The target is the cyanophage baseplate Pam3 plug gp18 domain-containing protein.

Target sequence: MKTINSISNIPNQTIQVPIGDYDYKIRFIYCDGFMAYDFYIDDDIVVQGYRMTIGQLLIPYSYQEVDGNFILDTDGSDIDYKEFGVTQFLRYLNAEESADWREALRNGGR

Starting nanobody binder, numbered sequentially along the chain: QVQLVESGGGLVQPGGSLRLSCAASGFTFTLSFMNWYRQVPGQGLEWVTSIDTDEDTNYADSVKGRFTVSRDNPKSTVSLQMNSLKPEDTGVYYCMARELSPGGEYHWGQGTQVTVSS

The predicted pose of the binder on its target:
Amino acid sequence: MKTINSISNIPNQTIQVPIGDYDYKIRFIYCDGFMAYDFYIDDDIVVQGYRMTIGQLLIPYSYQEVDGNFILDTDGSDIDYKEFGVTQFLRYLNAEESADWREALRNGGR
Amino acid sequence: QVQLVESGGGLVQPGGSLRLSCAASGFTFTLSFMNWYRQVPGQGLEWVTSIDTDEDTNYADSVKGRFTVSRDNPKSTVSLQMNSLKPEDTGVYYCMARELSPGGEYHWGQGTQVTVSS
Repeated sequence: MKTINSISNIPNQTIQVPIGDYDYKIRFIYCDGFMAYDFYIDDDIVVQGYRMTIGQLLIPYSYQEVDGNFILDTDGSDIDYKEFGVTQFLRYLNAEESADWREALRNGGR
Repeated sequence: QVQLVESGGGLVQPGGSLRLSCAASGFTFTLSFMNWYRQVPGQGLEWVTSIDTDEDTNYADSVKGRFTVSRDNPKSTVSLQMNSLKPEDTGVYYCMARELSPGGEYHWGQGTQVTVSS
């Protein structure tokens, strides 16, 4: 997986992440105690105003994925924009890693 | 049940080589950052090396150029090739997995003894 180093520890930002043939854009929004986001692939909106939660892929459904996916790695801590790029990292999971993550979520519900 | 089982430790002369192996089960190995730590007599636990899911590696300065970490995702194994061993490399070597998960889970093996002595 890749660490996305362009994320900053500020409450509101838009980052652009070119990977392979695709240009991903993520708008992060602080909403009075939680984070929300908009997600774009090649300027096409995929999700808008979704709440960020621990352990969720930013592209929610596998049919929306064009290659891999993104996750915020908080190492078990609550999401905190002040920790972005410090202790909380945006990760890119390739297609196999994204599929493995979805499978682990189904099994980890134990 | 989560398991990490180290093997390949033993007694070796200075300048010798050993290959450690770590067999993993019961967690998502392909989403895990894999590490080797060692407990050197009279010192605390020391980080030795890490290997990421893409096989990107990092090494402690004390082992760079002598140790090589690798992983086999289909077999869920991590290996540590240790060359040019020194007496100060003596210790118990632990495999550790940091699983990418909502809880930030960490898994430790039981360790394998490496002794470098004449």

All structures and binding effects described here are computed, not measured.

## Mutant 1: Thr30Tyr

Binder Thr30, in CDR1, hydrogen-bonds to target Asp100. Would Thr30Tyr make a stronger or weaker binder?

Prediction: Weaker. The mutant has no reliable modelled pose. Tyrosine keeps a hydroxyl, but probably holds it too far out to make the same bond.

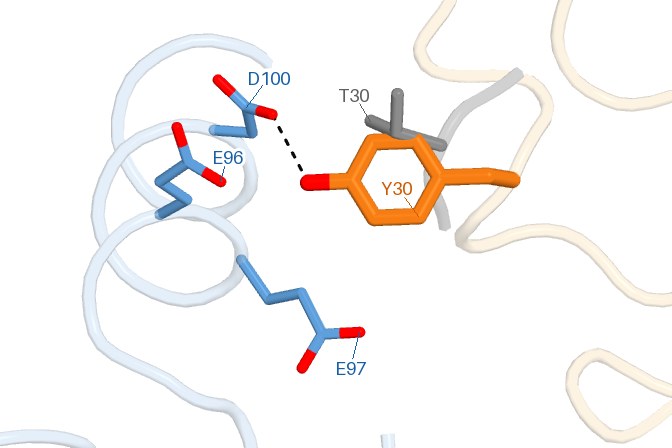
Thr30Tyr near target Glu96, Glu97 and Asp100, with the old side chain gray, the new one orange and target residues blue. These views use one predicted model apiece and draw its polar contacts as dashes; the text counts only contacts that most of the models share.

## Mutant 2: Asp52Leu, Thr53Gly, Arg98Tyr

In the binder's CDR2, Asp52 grazes target Met1, while Thr53 rests against Met1 and hydrogen-bonds to its backbone and to target Glu97. In CDR3, Arg98 forms salt bridges with target Asp73 and Asp75. Are Asp52Leu, Thr53Gly and Arg98Tyr worth making together?

Prediction: Probably not; binding is expected to fall. The new contacts are uncertain. Losing the hydroxyl and the positive charge could both hurt, but no single replacement can be blamed.

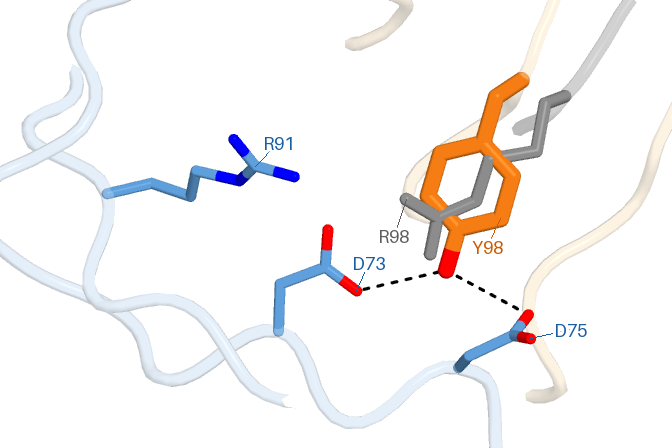
Arg98Tyr with target Asp73, Asp75 and Arg91.

## Mutant 3: Pro102Glu

Binder Pro102, in CDR3, lies against target Gly55 and Trp101. Is the Pro102Glu mutant a worse binder than the working design, which is still the starting sequence?

Prediction: Yes, it binds worse. No dependable pose emerges. A flexible, charged side chain may be a poor substitute for a rigid, nonpolar ring beside tryptophan.

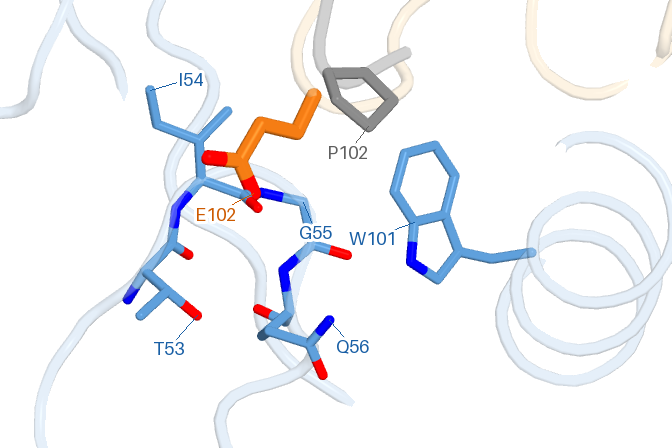
Pro102Glu laid onto the earlier design's pose, with target Ile54, Gly55 and Trp101.

## Mutant 4: Ser101Arg

Binder Ser101, in CDR3, only brushes target Trp101. Is binding preserved with Ser101Arg?

Prediction: No, it is reduced. The mutant cannot be placed with confidence, but arginine may be too long or too polar for this spot.

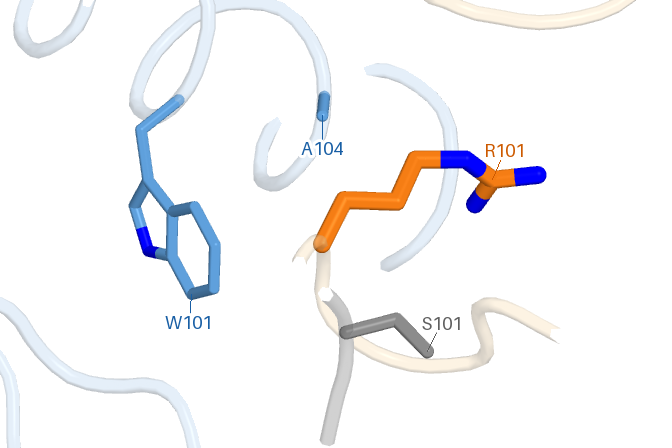
Ser101Arg with target Trp101 and Ala104.

## Mutant 5: Leu31Gly

Binder Leu31, in CDR1, nestles against Glu97, Asp100 and Trp101 on a target helix. Does Leu31Gly diminish binding?

Prediction: Yes, binding is diminished. The pose is unresolved. Glycine has no side chain to cover the helix and may also loosen the loop.

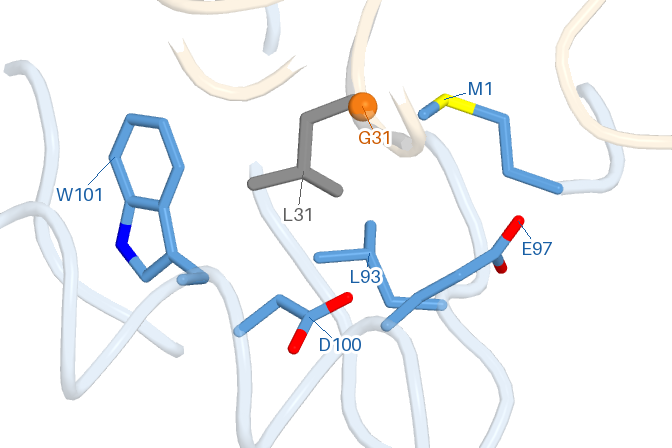
Leu31Gly laid onto the earlier design's pose, with target Glu97, Asp100 and Trp101.

## Mutant 6: Leu31Ile, Gly103Leu, Tyr106Asp

Binder Leu31 covers that same helix. In CDR3, Gly103 skims target Gly76, and Tyr106 leans on and hydrogen-bonds to target Asp75. Would Leu31Ile, Gly103Leu and Tyr106Asp together strengthen or weaken binding?

Prediction: They weaken it. There is no trustworthy pose. The new aspartate might repel target Asp75, though either of the other replacements could also be responsible.

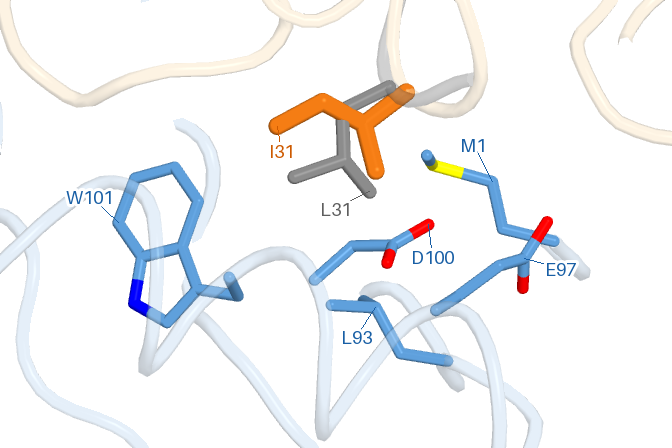
Leu31Ile laid onto the earlier design's pose, with target Glu97, Asp100 and Trp101.

## Mutant 7: Gly104Glu

Binder Gly104, in CDR3, makes only glancing contact with target Asp75 and Gly76. Is Gly104Glu worth making?

Prediction: Not for binding; essentially no change is expected. The glutamate's placement is uncertain, so contacts do not explain why an acid is tolerated here. The working design stays as it is.

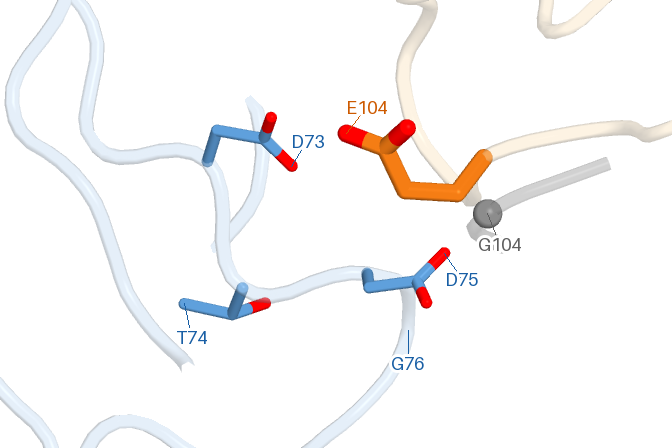
Gly104Glu with target Asp73, Thr74, Asp75 and Gly76.

## Mutant 8: Arg98His

Binder Arg98 pairs with target Asp73 and Asp75, despite the like charge of target Arg91 nearby. Does Arg98His give a worse binder than the working design?

Prediction: Yes, it binds worse. Although no clear pose results, the shorter, mostly neutral histidine probably cannot keep the salt bridges. The same reasoning fits tyrosine in mutant 2.

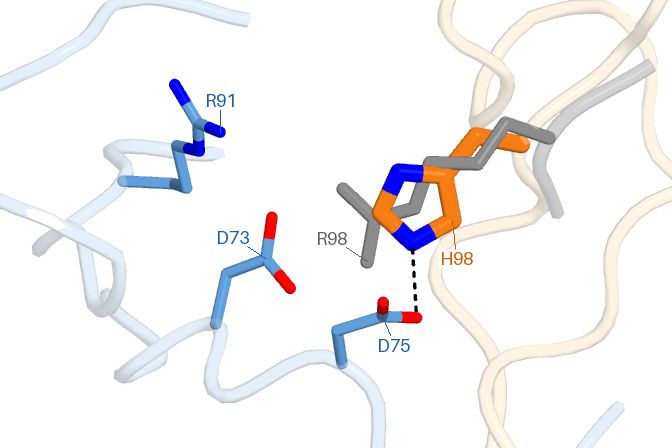
Arg98His with target Asp73, Asp75 and Arg91.

## Mutant 9: Ser101Val

Binder Ser101 sits just within reach of target Trp101. Is binding preserved with Ser101Val?

Prediction: Preserved and improved. Valine packs against target Trp101 and Ala104, suggesting that a compact nonpolar group suits this helix face better than serine or arginine. Binder Asp52 gains a hydrogen bond to the backbone of target Met1 and binder Pro102 reaches target Leu105, while binder Leu100 loses its packing against target Asp73. Ser101Val enters the working design.

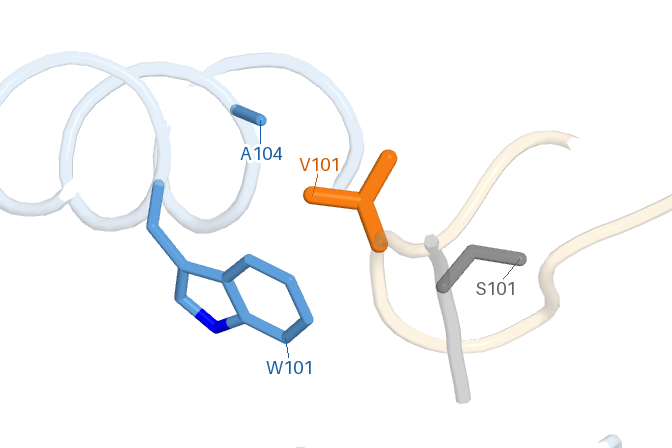
Ser101Val with target Trp101 and Ala104.

## Mutant 10: Thr53Ser

Binder Thr53 hydrogen-bonds to the target's Met1 backbone and Glu97. Is binding diminished by Thr53Ser?

Prediction: Yes, greatly. No reliable pose is found. Serine retains the hydroxyl, so threonine's methyl group may be needed to orient it or to support the loop.

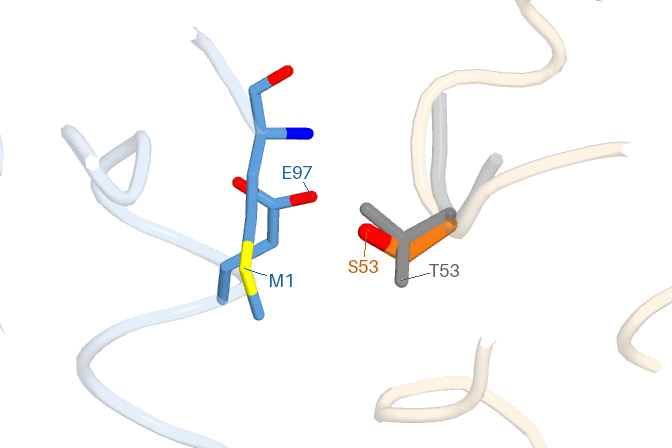
Thr53Ser laid onto the earlier design's pose, with target Met1 and Glu97.

## Mutant 11: Asp54Val

Binder Asp54, in CDR2, now only grazes target Met1 and Glu97. Would Asp54Val make a stronger or weaker binder?

Prediction: Much weaker. The mutant's pose is uncertain, and aspartate's light contacts do not explain so large a loss. It may support a loop shape that branched valine disfavors.

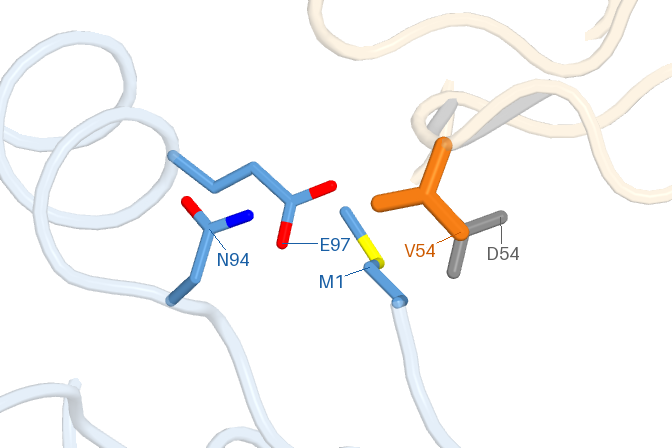
Asp54Val laid onto the earlier design's pose, with target Met1, Asn94 and Glu97.

## Mutant 12: Pro102Leu, Gly104Phe, Tyr106His

Binder Pro102 rests on target Gly55, Trp101 and Leu105. Binder Gly104 has no lasting contact, and binder Tyr106 both packs against and hydrogen-bonds to target Asp75. Is combining Pro102Leu, Gly104Phe and Tyr106His worthwhile?

Prediction: Probably, yes; a gain in binding is expected. Phe104 spreads across target Ile54, Gly55, Asp73, Asp75 and Gly76. His106 keeps the hydrogen bond without the packing, and Leu102 merely brushes target Leu105 and Arg110. Binder Leu100 regains target Asp73, while binder Asp52 loses its bond to target Met1.

The surface covered by phenylalanine is a plausible source of the gain, but its effect is not isolated. All three replacements are carried forward.

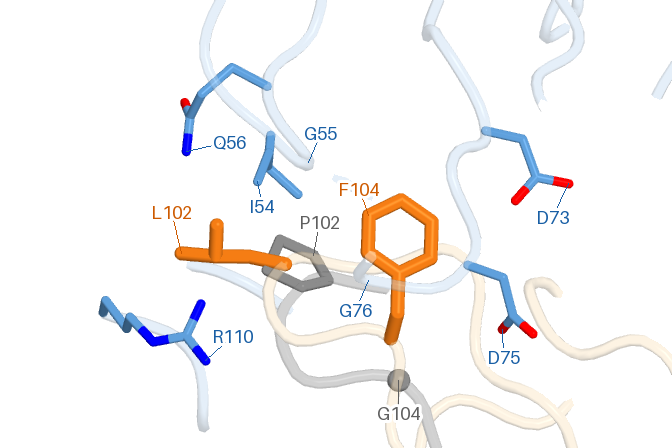
Pro102Leu and Gly104Phe with target Ile54, Gly55, Asp73, Asp75, Gly76 and Arg110.

## Mutant 13: Leu100Tyr

Binder Leu100, in CDR3, is tucked against target Met1 and Asp73. Is the binder worse after Leu100Tyr?

Prediction: Yes, it binds far worse. The complex cannot be modelled confidently. Tyrosine's larger, rigid ring may not fit the space that leucine fills.

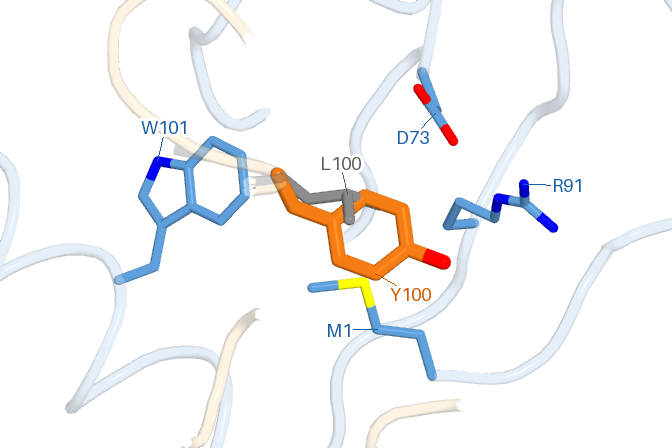
Leu100Tyr with target Met1, Asp73, Arg91 and Trp101.

## Mutant 14: Asp54Glu

Binder Asp54 has just a faint contact with target Met1. Does Asp54Glu preserve binding?

Prediction: No, it is sharply reduced. Glutamate packs against target Met1 and hydrogen-bonds to its backbone, but also comes close to negatively charged target Glu97. Binder Val101 loses its packing against target Ala104. Repulsion may outweigh the added contacts, although the loss with uncharged valine suggests that aspartate's particular shape also matters.

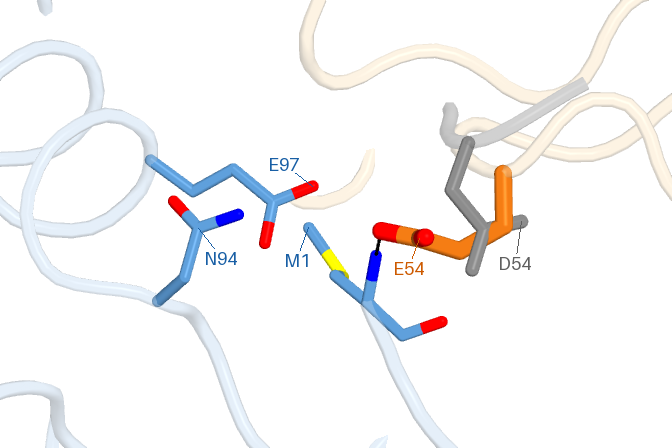
Asp54Glu with target Met1, Asn94 and Glu97.

## Mutant 15: Asp54Glu, Leu102Gly, Phe104Gly

Binder Asp54 skims target Met1, binder Leu102 skims target Leu105 and Arg110, and binder Phe104 covers the target loops around Gly55 and Asp75. Do Asp54Glu, Leu102Gly and Phe104Gly together diminish binding?

Prediction: Yes, it is diminished. Both glycines touch the target only lightly. Glu54 makes the contacts seen in mutant 14, still near target Glu97, and adds a salt bridge to target Lys2. Binder Val101 reaches target Leu105, and binder Gly103 forms a backbone hydrogen bond with target Gly76.

However, binder Thr30 and Thr53 lose their bonds to target Asp100 and Glu97, and binder Leu100 leaves target Asp73. These losses and the missing ring probably outweigh the gains. The contacts do not settle why the drop is smaller than with Asp54Glu alone.

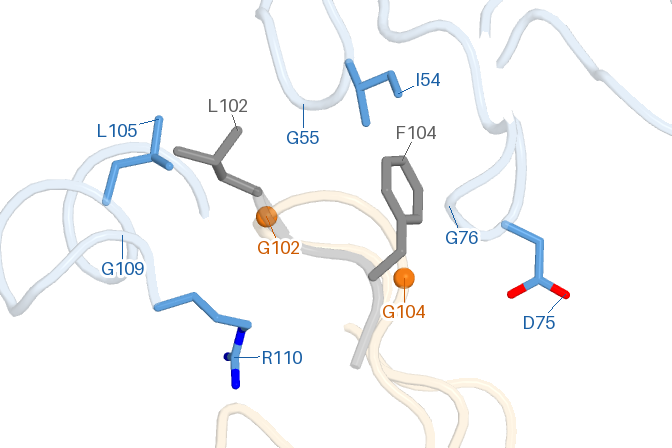
Phe104Gly and Leu102Gly with target Ile54, Gly55, Asp75, Gly76, Leu105 and Arg110.

## Mutant 16: Val101Leu

Binder Val101 sits against target Trp101 and Ala104. Would Val101Leu give a stronger or weaker binder?

Prediction: Weaker. Leucine touches the same residues, so the contacts alone offer no explanation. The shorter valine may simply fit the helix more neatly.

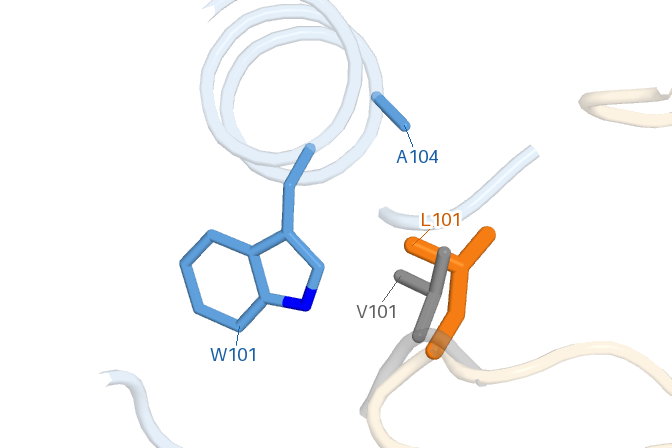
Val101Leu with target Trp101 and Ala104.

## Mutant 17: Leu31Asn

Binder Leu31 still lies across target Glu97, Asp100 and Trp101. Is Leu31Asn worth making?

Prediction: Probably not; binding is expected to fall steeply. No convincing pose emerges. Taken with Leu31Gly, this suggests that nonpolar bulk matters here, despite the neighboring acids.

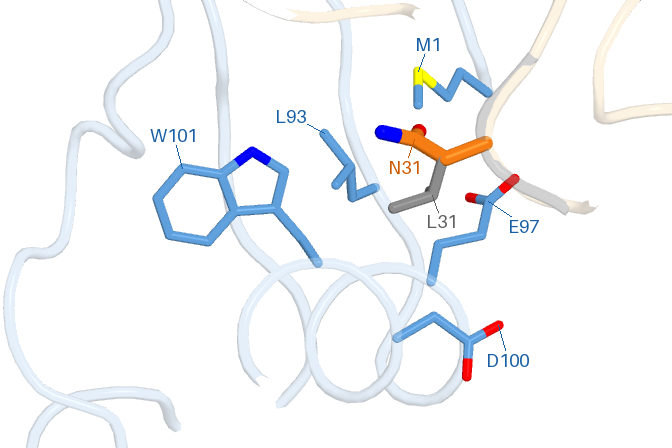
Leu31Asn laid onto the earlier design's pose, with target Glu97, Asp100 and Trp101.

## Mutant 18: Glu105Thr

Binder Glu105, in CDR3, makes no consistent contact with the target. Does Glu105Thr leave the binder worse than the working design?

Prediction: No, it binds better. Threonine has no regular partner either, so contacts do not explain the gain. Removing a negative charge from a loop facing target Asp73 and Asp75 might help. Glu105Thr joins the working design.

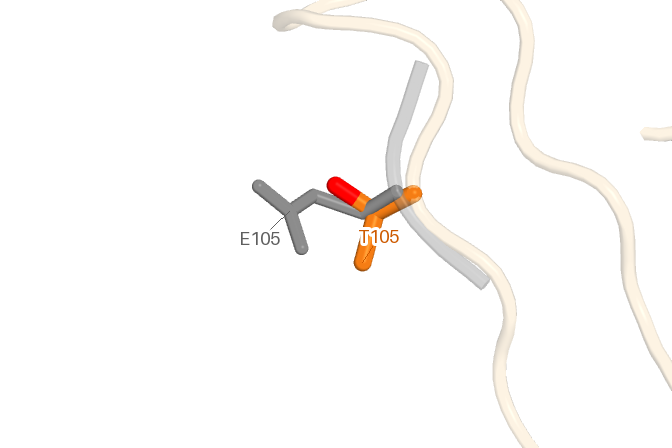
Glu105Thr, with no target residue close enough to be drawn.

## Mutant 19: Leu31Tyr, Thr53Val, Phe104His

Binder Leu31 rests on the target helix, binder Thr53 hydrogen-bonds to target Met1 and Glu97, and binder Phe104 covers the target loops around Gly55 and Asp75. Is binding preserved with Leu31Tyr, Thr53Val and Phe104His?

Prediction: No, it is greatly reduced. The new contacts are unresolved. Tyrosine adds bulk, valine removes a hydroxyl and histidine makes the ring more polar; any of these could contribute.

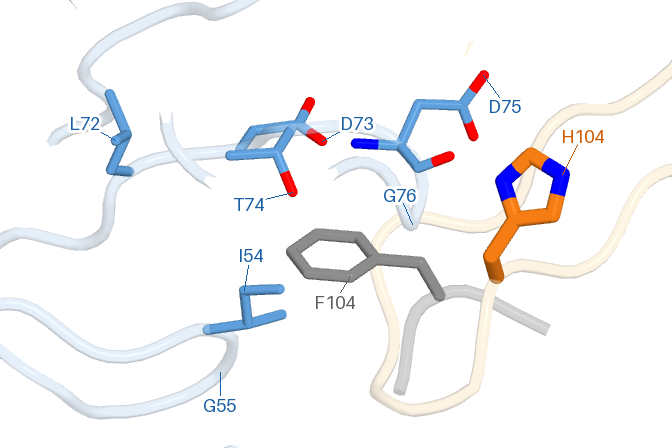
Phe104His with target Ile54, Gly55, Asp73, Asp75 and Gly76.

## The resulting design

The best design overall is mutant 18, which carries Ser101Val, Pro102Leu, Gly104Phe, Glu105Thr and Tyr106His, all in CDR3. It is predicted to bind far better than the starting design, and its interface is modelled with confidence.

Final sequence: QVQLVESGGGLVQPGGSLRLSCAASGFTFTLSFMNWYRQVPGQGLEWVTSIDTDEDTNYADSVKGRFTVSRDNPKSTVSLQMNSLKPEDTGVYYCMARELVLGFTHHWGQGTQVTVSS

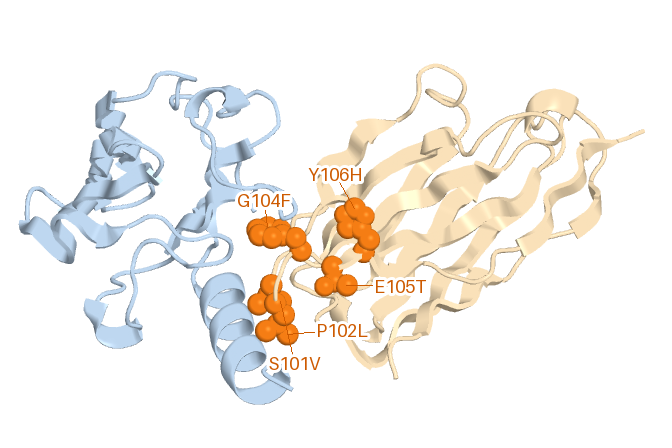
The final complex, with the target pale blue, the binder pale orange and side chains that differ from the start as orange spheres.

## What this target wants from a binder

Along the target helix, the predictions favor nonpolar side chains of closely matched size. Binder Leu31, Leu100 and Val101 gather around target Trp101, and binder Leu102 lies against target Leu105 and Gly108 in the final model.

Around target Asp73 and Asp75, they favor salt bridges from binder Arg98. A broad nonpolar ring at binder position 104 and a hydrogen-bonding histidine at 106 also suit this patch, though their benefit appears only together with Leu102. Neutral threonine is preferred to glutamate at binder position 105.

The predictions also favor keeping the binder's short polar residues: Thr30 for target Asp100, Thr53 for target Met1 and Glu97, and Asp54 despite its slight contact.

They argue against tyrosine at binder positions 30 and 100, glycine or asparagine at 31, loss of the charge at 98, long side chains at 101 and glutamate at 102. Even the conservative replacements Thr53Ser and Asp54Glu carry large predicted losses in binding.